# Editing a nanobody against a fish cystatin

The target was cystatin-B-like isoform X1 from Megalobrama amblycephala.

Target sequence: MIWICFIIKVSLVGAFNTDRLPDNTVYFIQDLITSTMNTECGVGAWTTEKVVTPEEKKICHEVKSDIEKMVGANLKAYIPLSFRIQIVAGTKHLVKVYVGVNKCVHAMIYQALPCNGEKLTVTGVQHPKTASEPLIPFGH

Starting nanobody, numbered sequentially along the chain: QVQLQESGGGLVQAGGSLRLSCAASGNIDDDDDMGWYRQAPGKEREFVAAIYEGDITLYADSVKGRFTISRDNAKNTVYLQMNSLKPEDTAVYYCASGSDGYWGQGTQVTVSS

In silico complex, binder last:
């Protein structure tokens, strides 16, 4: 749990008596803080961009009509290319979809937790994009 | 299922070139996207390049302009042409299908400075 790691870090710092800390104790505290900070940047981080999997293709096709509504057009070409995910209370999917004529759409899709039926919601769309433009997280 | 065999790796000096091949066998789904990944020692596997239906291609930023992915449908083979190689390109290169895919052992590419 992220909160547990944060609480432990604050408690360790607060509980130390600094009057007579040996030099190696200072290094240990600094190493612990640095290691915790470096490791904690991973929770809720976006993955690197990956080639679509069958699961990501399925998600992209399930929300096609929602994406079309936000683009304001019917998409005759619709080829999912790549994605990034972020684990939150659910999962955010940032997807790149080729829509023809050398154009892509970047779409943000929220997938609810299994206890909420894993409902998919398109929360944002950027268009037009090219295939070489990187997937950069956007919106709230 | 699709079975994939990588080849073409080797040792090359920085600035050199290599061409990797990925021969596919078995039943290939029309929607199968093909890609190359690489894994350096102590690092996570990372995306390199992919080719999709209609010969649409995608590249990682680190290889754009240096690597080219292509497909020969007559041979069921996907190629990765790697030019202007850098020591940072040293890794085991794996061919992958988006559908699923275990691919043999990969092919080692080593770029010396």
């Amino acid at each position: 749990m992220i909160w547990i790691c944060f609480i432990i870090k604050v408690s360790l710092v607060g509980a130390f008596n600094t009057d007579r800390l040996p030099d190696n104790t200072v290094y240990f505290i600094q190493d612990l803080i640095t290691s915790t900070m470096n490791t904690e940047c991973g929770v809720g981080a976006w993955t690197t961009e990956k080639v679509v999997t069958p699961e990501e293709k399925k998600i992209c096709h399930e929300v096609k009509s929602d994406i079309e509504k936000m683009v304001g057009a019917n998409l005759k070409a619709y080829i999912p290319l790549s994605f990034r995910i972020q684990i939150v209370a659910g999962t955010k999917h940032l997807v790149k979809v080729y829509v023809g004529v050398n154009k892509c759409v970047h779409a943000m899709i929220y997938q609810a937790l299994p206890c909420n039926g894993e409902k998919l919601t398109v929360t944002g769309v950027q268009h037009p994009k090219t295939a070489s433009e990187p997937l950069i997280p956007f919106g709230h | 299922q699709v079975q994939l065999q990588e080849s073409g790796g080797g040792l090359v000096q920085a600035g050199g070139s290599l061409r990797l091949s990925c021969a596919a066998s078995g039943n290939i789904d029309d929607d199968d996207d093909m890609g190359w990944y690489r894994q350096a020692p102590g690092k996570e596997r990372e995306f390199v390049a992919a080719i999709y239906e209609g010969d649409i291609t995608l590249y990682a930023d680190s290889v754009k302009g240096r690597f080219t992915i292509s497909r020969d449908n007559a041979k069921n083979t996907v190629y990765l042409q790697m030019n202007s190689l850098k020591p940072e390109d040293t890794a085991v290169y794996y061919c992958a299908s988006g559908s699923d895919g275990y691919w043999g052992q990969g092919t080692q590419v080593t770029v010396s400075s």

All structures and binding outcomes described here were predicted by computation, and none was measured in an experiment.

## 1. p.Tyr52Thr

The p.Tyr52Thr variant was predicted to engage the target far less strongly than the starting design did. In the binder's CDR2 loop, Tyr52 had rested against target Val51 and Leu81 and hydrogen-bonded to the Leu81 backbone. With threonine, no reliable complex emerged, probably because this short side chain could replace neither the ring nor its distant hydroxyl. The starting design was kept.

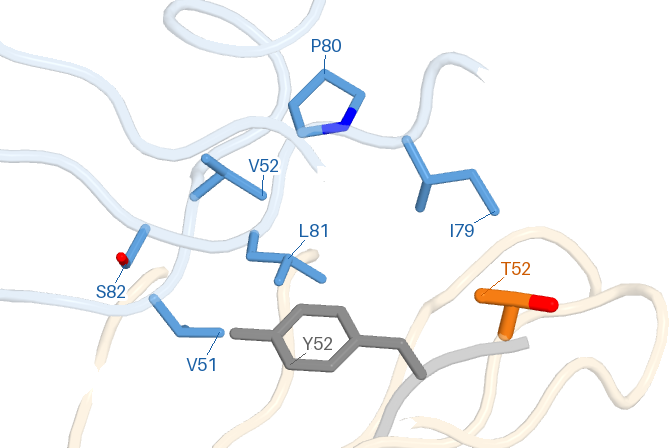
The p.Tyr52Thr site near target Val51 and Leu81, with the old side chain gray, the new one orange and target residues blue. Here and below, any dashes link polar atoms that lie close in one sampled model; the discussion ignores those that don't recur across predictions.

## 2. p.Leu58Asn, p.Ser99Asp and p.Gly101Asn

With these edits applied, predicted binding was enhanced. In CDR2, Leu58 had only grazed the target, whereas Asn58 hydrogen-bonded to its Glu49, Ser82 and Lys96. An amide, both donor and acceptor, plausibly suited that polar patch. In CDR3, Asp99 replaced serine's faint contact with target Pro54 with a salt bridge to target Lys57, while position 101 remained uninvolved.

The binder also shifted, and its framework Phe47 gained contact with target Glu49. No single edit could be credited, and all were carried forward.

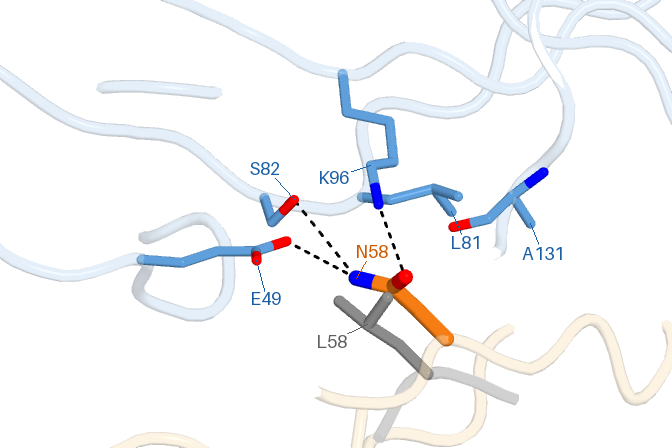
The p.Leu58Asn site with target Glu49, Ser82 and Lys96.

## 3. p.Thr57Ser

Computed affinity following p.Thr57Ser turned out far lower than for the best design so far. Thr57 in CDR2 had merely brushed target Ala131, so its contacts did not explain why the variant lacked a dependable pose. Threonine's branched side chain may have helped hold the neighbouring binder residues in position. Thr57 stayed.

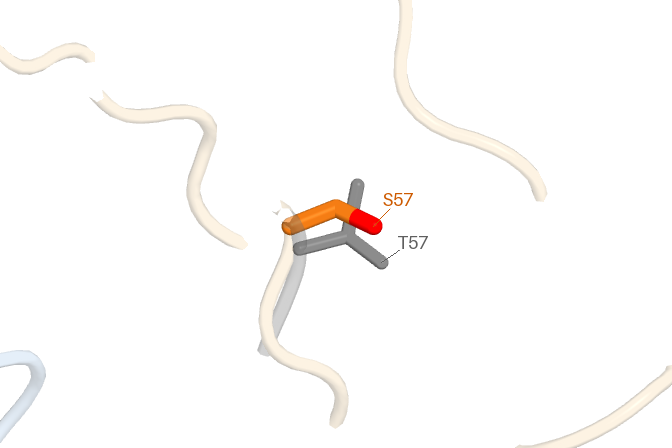
The p.Thr57Ser site, with no target residue near enough to draw.

## 4. p.Tyr52Leu, p.Ile56Leu and p.Asn58Asp

Together, these CDR2 edits greatly weakened predicted binding and were dropped. Binder Tyr52 had held target Leu81, Ile56 had lain against target Tyr98, and Asn58 had bonded to the polar patch. The variant could not be placed with confidence. Keeping positions 52 and 56 hydrophobic was insufficient in this combination, though the harm could not be traced to one edit.

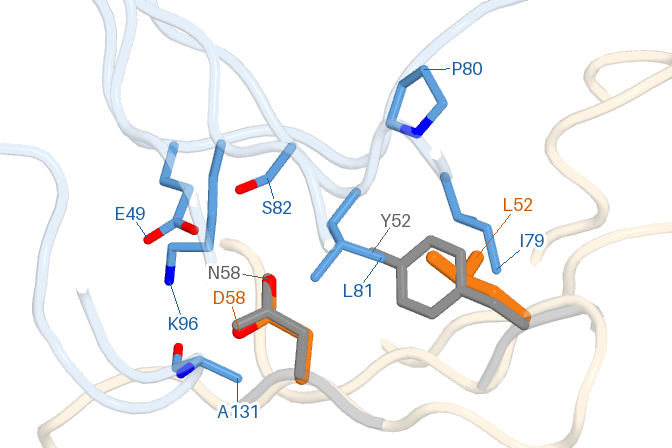
The p.Asn58Asp and p.Tyr52Leu edits laid onto the earlier pose, near target Glu49, Leu81 and Lys96.

## 5. p.Ile56Phe, p.Asn58Phe and p.Asp99Phe

After these edits, the complex was expected to form far less readily, and none was kept. Phenylalanine could reproduce neither the hydrogen bonds of binder Asn58 nor the salt bridge from Asp99 to target Lys57, and it was bulkier than the Ile56 beside target Tyr98. Lost polar contacts or crowding could have explained why no convincing pose appeared.

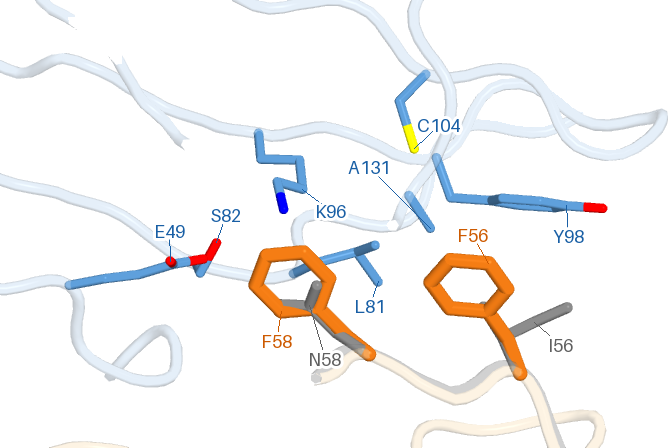
The p.Asn58Phe and p.Ile56Phe edits laid onto the earlier pose, near target Glu49, Lys96 and Tyr98.

## 6. p.Ile56Asp, p.Asn58Lys and p.Gly98Asn

This variant, set against the best design so far, was a far weaker binder in the prediction and was discarded. It put charges where binder Ile56 had met an aromatic ring and Asn58 had made hydrogen bonds. It also enlarged CDR3 Gly98, which had skimmed target Val52, Thr53 and Pro54. The placement became uncertain, perhaps because of the new charges, although the edits were not separated.

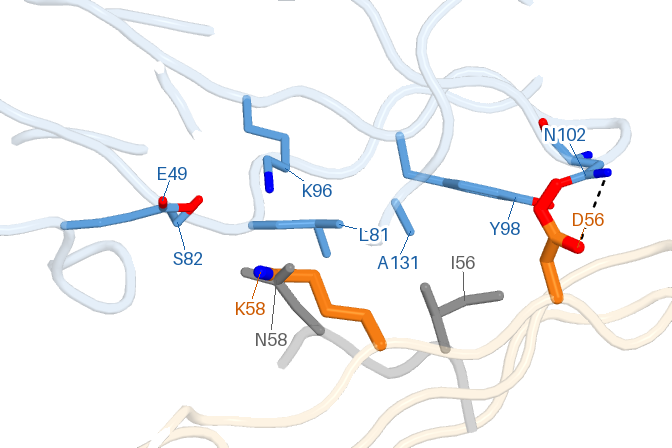
The p.Asn58Lys and p.Ile56Asp sites with target Glu49, Lys96 and Tyr98.

## 7. p.Asn58Asp

The p.Asn58Asp variant was modelled as engaging the target far less strongly than the best design so far did, and it had no trustworthy pose. Aspartate offered nearly the shape of asparagine, but with a negative charge and no side-chain donor. It would probably have been repelled by target Glu49, despite the nearby Lys96. This edit alone could have accounted for the loss in variant 4. Asn58 was retained.

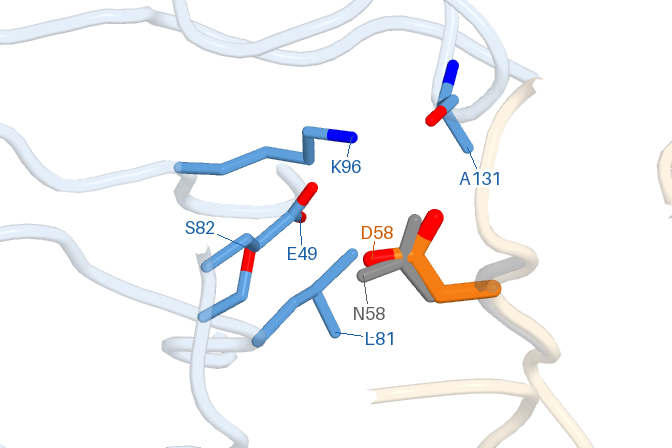
The p.Asn58Asp edit laid onto the earlier pose, beside target Glu49, Ser82 and Lys96.

## 8. p.Glu53Phe

With p.Glu53Phe applied, predicted binding was sharply reduced, so glutamate stayed. Glu53 in CDR2 had leaned on target Ile79. A hydrophobic ring might have seemed a natural partner for isoleucine, yet no credible complex resulted. The site may have needed a flexible side chain whose charged tip could remain in water.

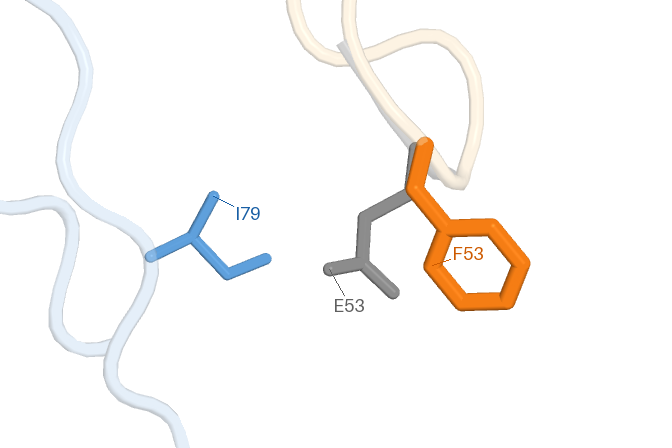
The p.Glu53Phe site beside target Ile79.

## 9. p.Ile56Ser

Predicted affinity following p.Ile56Ser turned out much lower, and the edit was rejected. Binder Ile56 had supplied a nonpolar surface against target Tyr98. Small, polar serine presumably could not cover that ring, and the binder's position became unresolved. This single edit implicated a residue previously changed only alongside others.

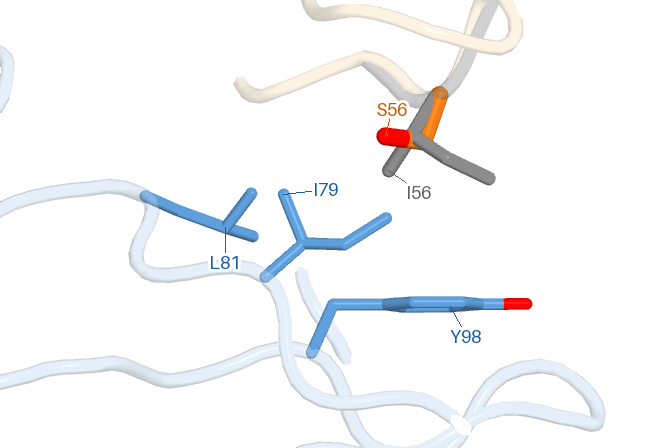
The p.Ile56Ser edit laid onto the earlier pose, near target Ile79, Leu81 and Tyr98.

## 10. p.Gly35Ser

The p.Gly35Ser edit improved predicted binding and joined the best design so far. Gly35 in CDR1 had made no lasting contact, whereas serine lightly touched target Val51. So small a contact hardly explained the gain. Serine may have filled a little space or made the backbone less flexible.

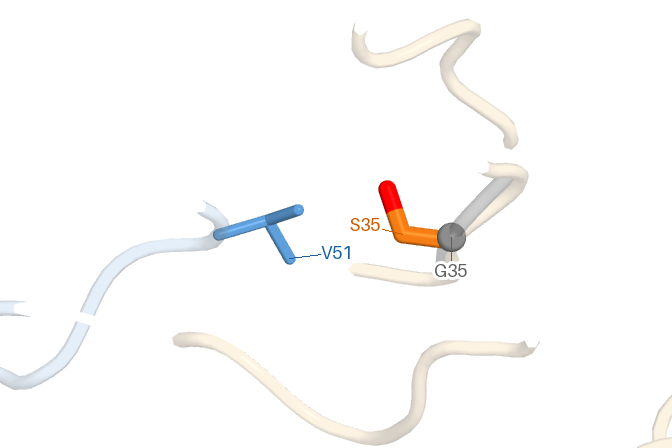
The p.Gly35Ser site beside target Val51.

## 11. p.Tyr52Glu

Once the binder carried p.Tyr52Glu, its complex was predicted to form far less readily. Tyr52 had both covered target Leu81 and hydrogen-bonded to its backbone, and glutamate gave no reliable arrangement in its place. As with threonine, losing the ring and its hydroxyl was the likely cause, perhaps worsened by a charge near nonpolar residues. Tyrosine remained.

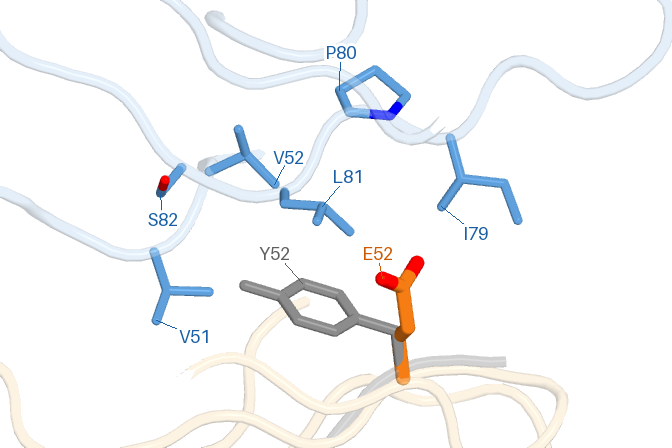
The p.Tyr52Glu edit laid onto the earlier pose, near target Val51, Ile79 and Leu81.

## 12. p.Asp32Glu, p.Asp55Gly and p.Gly98Lys

Set against the best design so far, this variant was a weaker predicted binder and was not adopted. Binder positions 32 in CDR1 and 55 in CDR2 had no stable target contact before or after. Lys98 had none either, losing glycine's light touch on target Val52 and Pro54, although binder Asp99 newly settled against target Thr53 and Pro54. These contacts did not clearly explain the decline.

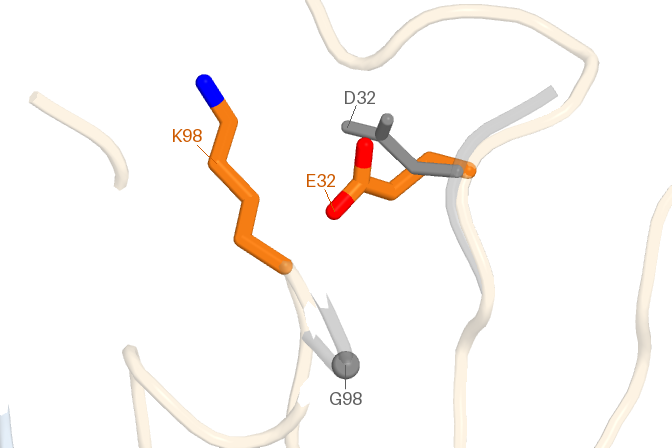
The p.Gly98Lys and p.Asp32Glu sites, with the old binder laid onto the new pose and no target residue near enough to draw.

## 13. p.Gly98Tyr

The p.Gly98Tyr variant was predicted to engage the target about as strongly as the best design so far did. The new CDR3 ring lay against target Val51, whereas glycine had grazed target Val52 and Pro54. There was evidently room for a large side chain, but the added contact brought no clear benefit, and the edit was not kept.

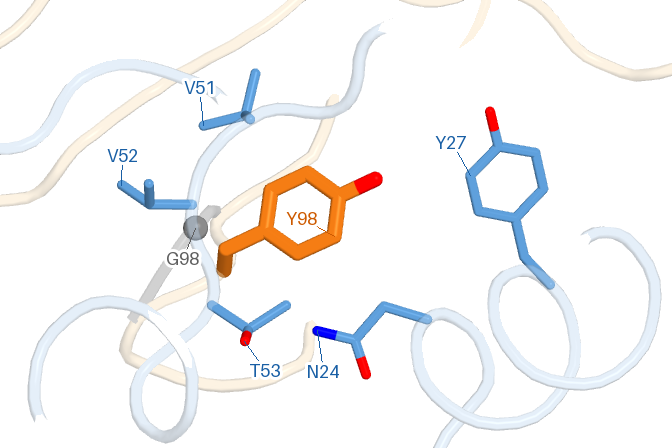
The p.Gly98Tyr site near target Val51, Val52 and Thr53, with the old binder laid onto the new pose.

## 14. p.Asp33Met

With p.Asp33Met applied, computed binding was greatly reduced. Asp33 in CDR1 had formed a salt bridge with Lys57 on a target helix. Neutral methionine could not do so, and the variant had no well-defined pose. Binder Asp99, which paired with the same lysine, was apparently unable to compensate. Asp33 was kept.

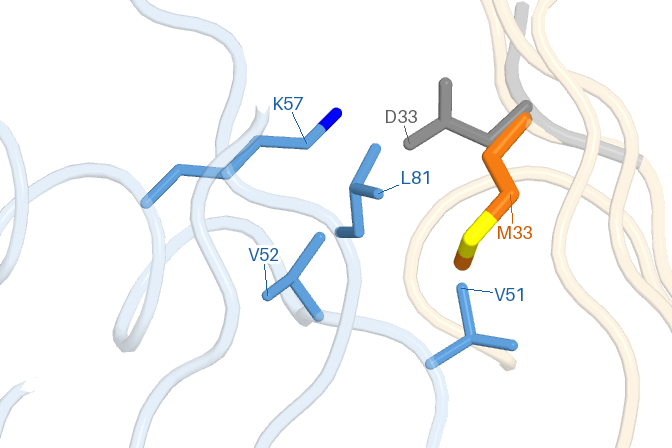
The p.Asp33Met edit laid onto the earlier pose, near target Val51, Val52 and Lys57.

## 15. p.Asp29Ser, p.Asp32Glu and p.Tyr102Gln

Predicted affinity following these edits turned out higher, and all were carried forward. Neither positions 29 and 32 in CDR1 nor position 102 in CDR3 held a steady contact before or after, so the contacts offered no explanation. An indirect effect on loop shape or charge was possible, but could not be assigned to any one edit.

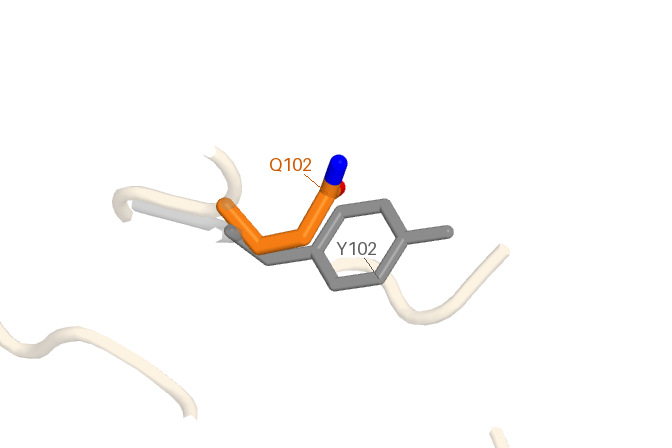
The p.Tyr102Gln site, with no target residue close enough to show.

## 16. p.Gly98Lys

On its own, p.Gly98Lys improved modelled binding and was adopted. Binder Lys98 now rested on target Val51, presumably through its hydrocarbon stem, and binder Ile56 gained contact with target Leu81. Tyrosine had also reached Val51 without benefit, so the closer CDR2 fit may have mattered. The same lysine had made no lasting contact in variant 12, suggesting that its value depended on the surrounding sequence.

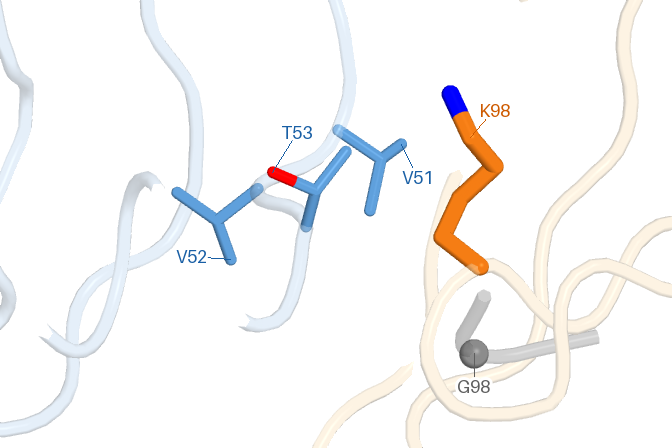
The p.Gly98Lys site with target Val51, Val52 and Thr53.

## 17. p.Asp33Trp

After p.Asp33Trp, the complex was expected to form less readily, and the edit was dropped. Binder Trp33 hydrogen-bonded to the backbone of target Val52 and pressed against Val52, Thr53 and Lys57, while binder Ala50 reached target Val51. However, the salt bridges from binder Asp33 and Asp99 to Lys57 disappeared, as did the contact of binder Lys98 with Val51. The new packing may have preserved a pose where methionine had not, but it seemed a poor trade for charge pairing.

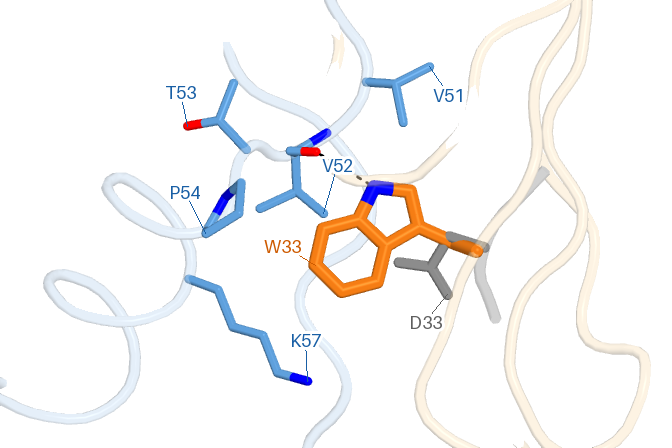
The p.Asp33Trp site with target Val52, Thr53 and Lys57.

## 18. p.Ser35Asp, p.Asn58Ala and p.Lys98Arg

This variant, set against the best design so far, was a far weaker binder by prediction and was set aside. Binder Asp35 still only brushed target Val51, and Ala58 lost the hydrogen bonds to the polar patch. Arg98 kept contact with Val51 and bonded to the target's Val52 backbone, but brought positive charge close to its Lys57.

The binder shifted, its framework Tyr37 losing both packing and a backbone hydrogen bond at Val51, and its Phe47 leaving target Glu49. Lost bonds and repulsion were both plausible causes, though neither was isolated.

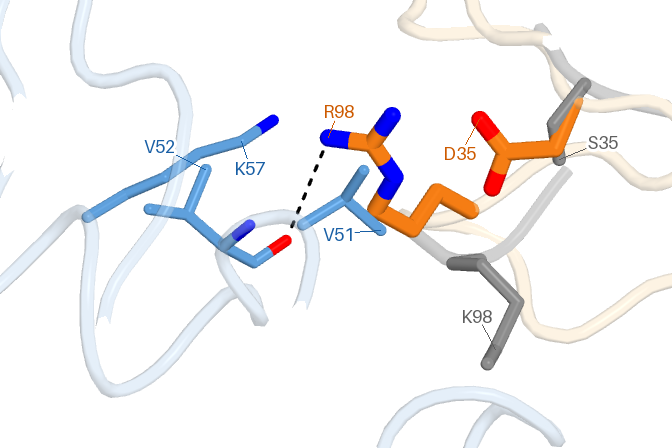
The p.Lys98Arg and p.Ser35Asp sites near target Val51, Val52 and Lys57, with the old binder laid onto the new pose.

## The best design overall

Variant 16 was the best design, with a confidently modelled interface and far better predicted binding than the start. It carried p.Asp29Ser, p.Asp32Glu, p.Gly35Ser, p.Leu58Asn, p.Gly98Lys, p.Ser99Asp, p.Gly101Asn and p.Tyr102Gln.

Final sequence: QVQLQESGGGLVQAGGSLRLSCAASGNISDDEDMSWYRQAPGKEREFVAAIYEGDITNYADSVKGRFTISRDNAKNTVYLQMNSLKPEDTAVYYCASKDDNQWGQGTQVTVSS

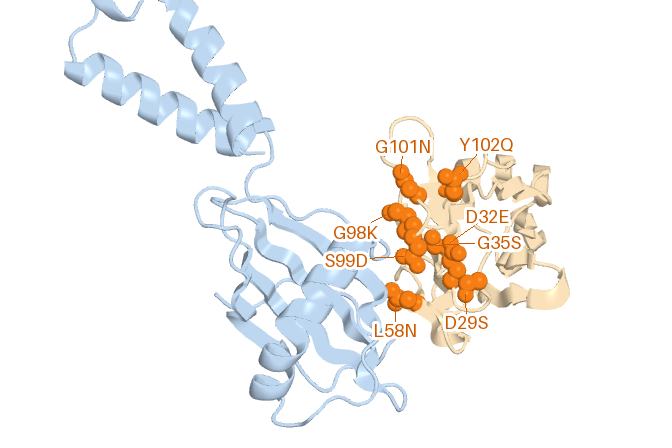
The whole final complex, with the target pale blue, the binder pale orange and side chains that differ from the start as orange spheres.

## What this target wanted from a binder

The predictions favored a closely matched CDR2 against the target's strands. This meant tyrosine's ring and hydroxyl at 52 for target Leu81, nonpolar isoleucine at 56 for target Leu81 and Tyr98, and a neutral amide at 58 for target Glu49, Ser82 and Lys96. Binder Glu53 and Thr57 were each preferred to the one replacement tried.

They also favored aspartates at binder positions 33 and 99, paired with target Lys57. Target Val51 was surrounded by the binder's framework aromatics Tyr37 and Phe47, a small Ser35 and a flexible Lys98. Binder Asp61 and Lys64 met target Pro134 and Ser132, respectively, though no edit tested these framework residues.

The predictions argued against removing the ring at binder position 52, putting a small polar residue at 56, placing an acid at 58, or trading the charge at 33 for hydrophobic bulk. Extra contact alone did not reliably help, and every predicted gain left the established salt bridges and CDR2 hydrogen bonds in place.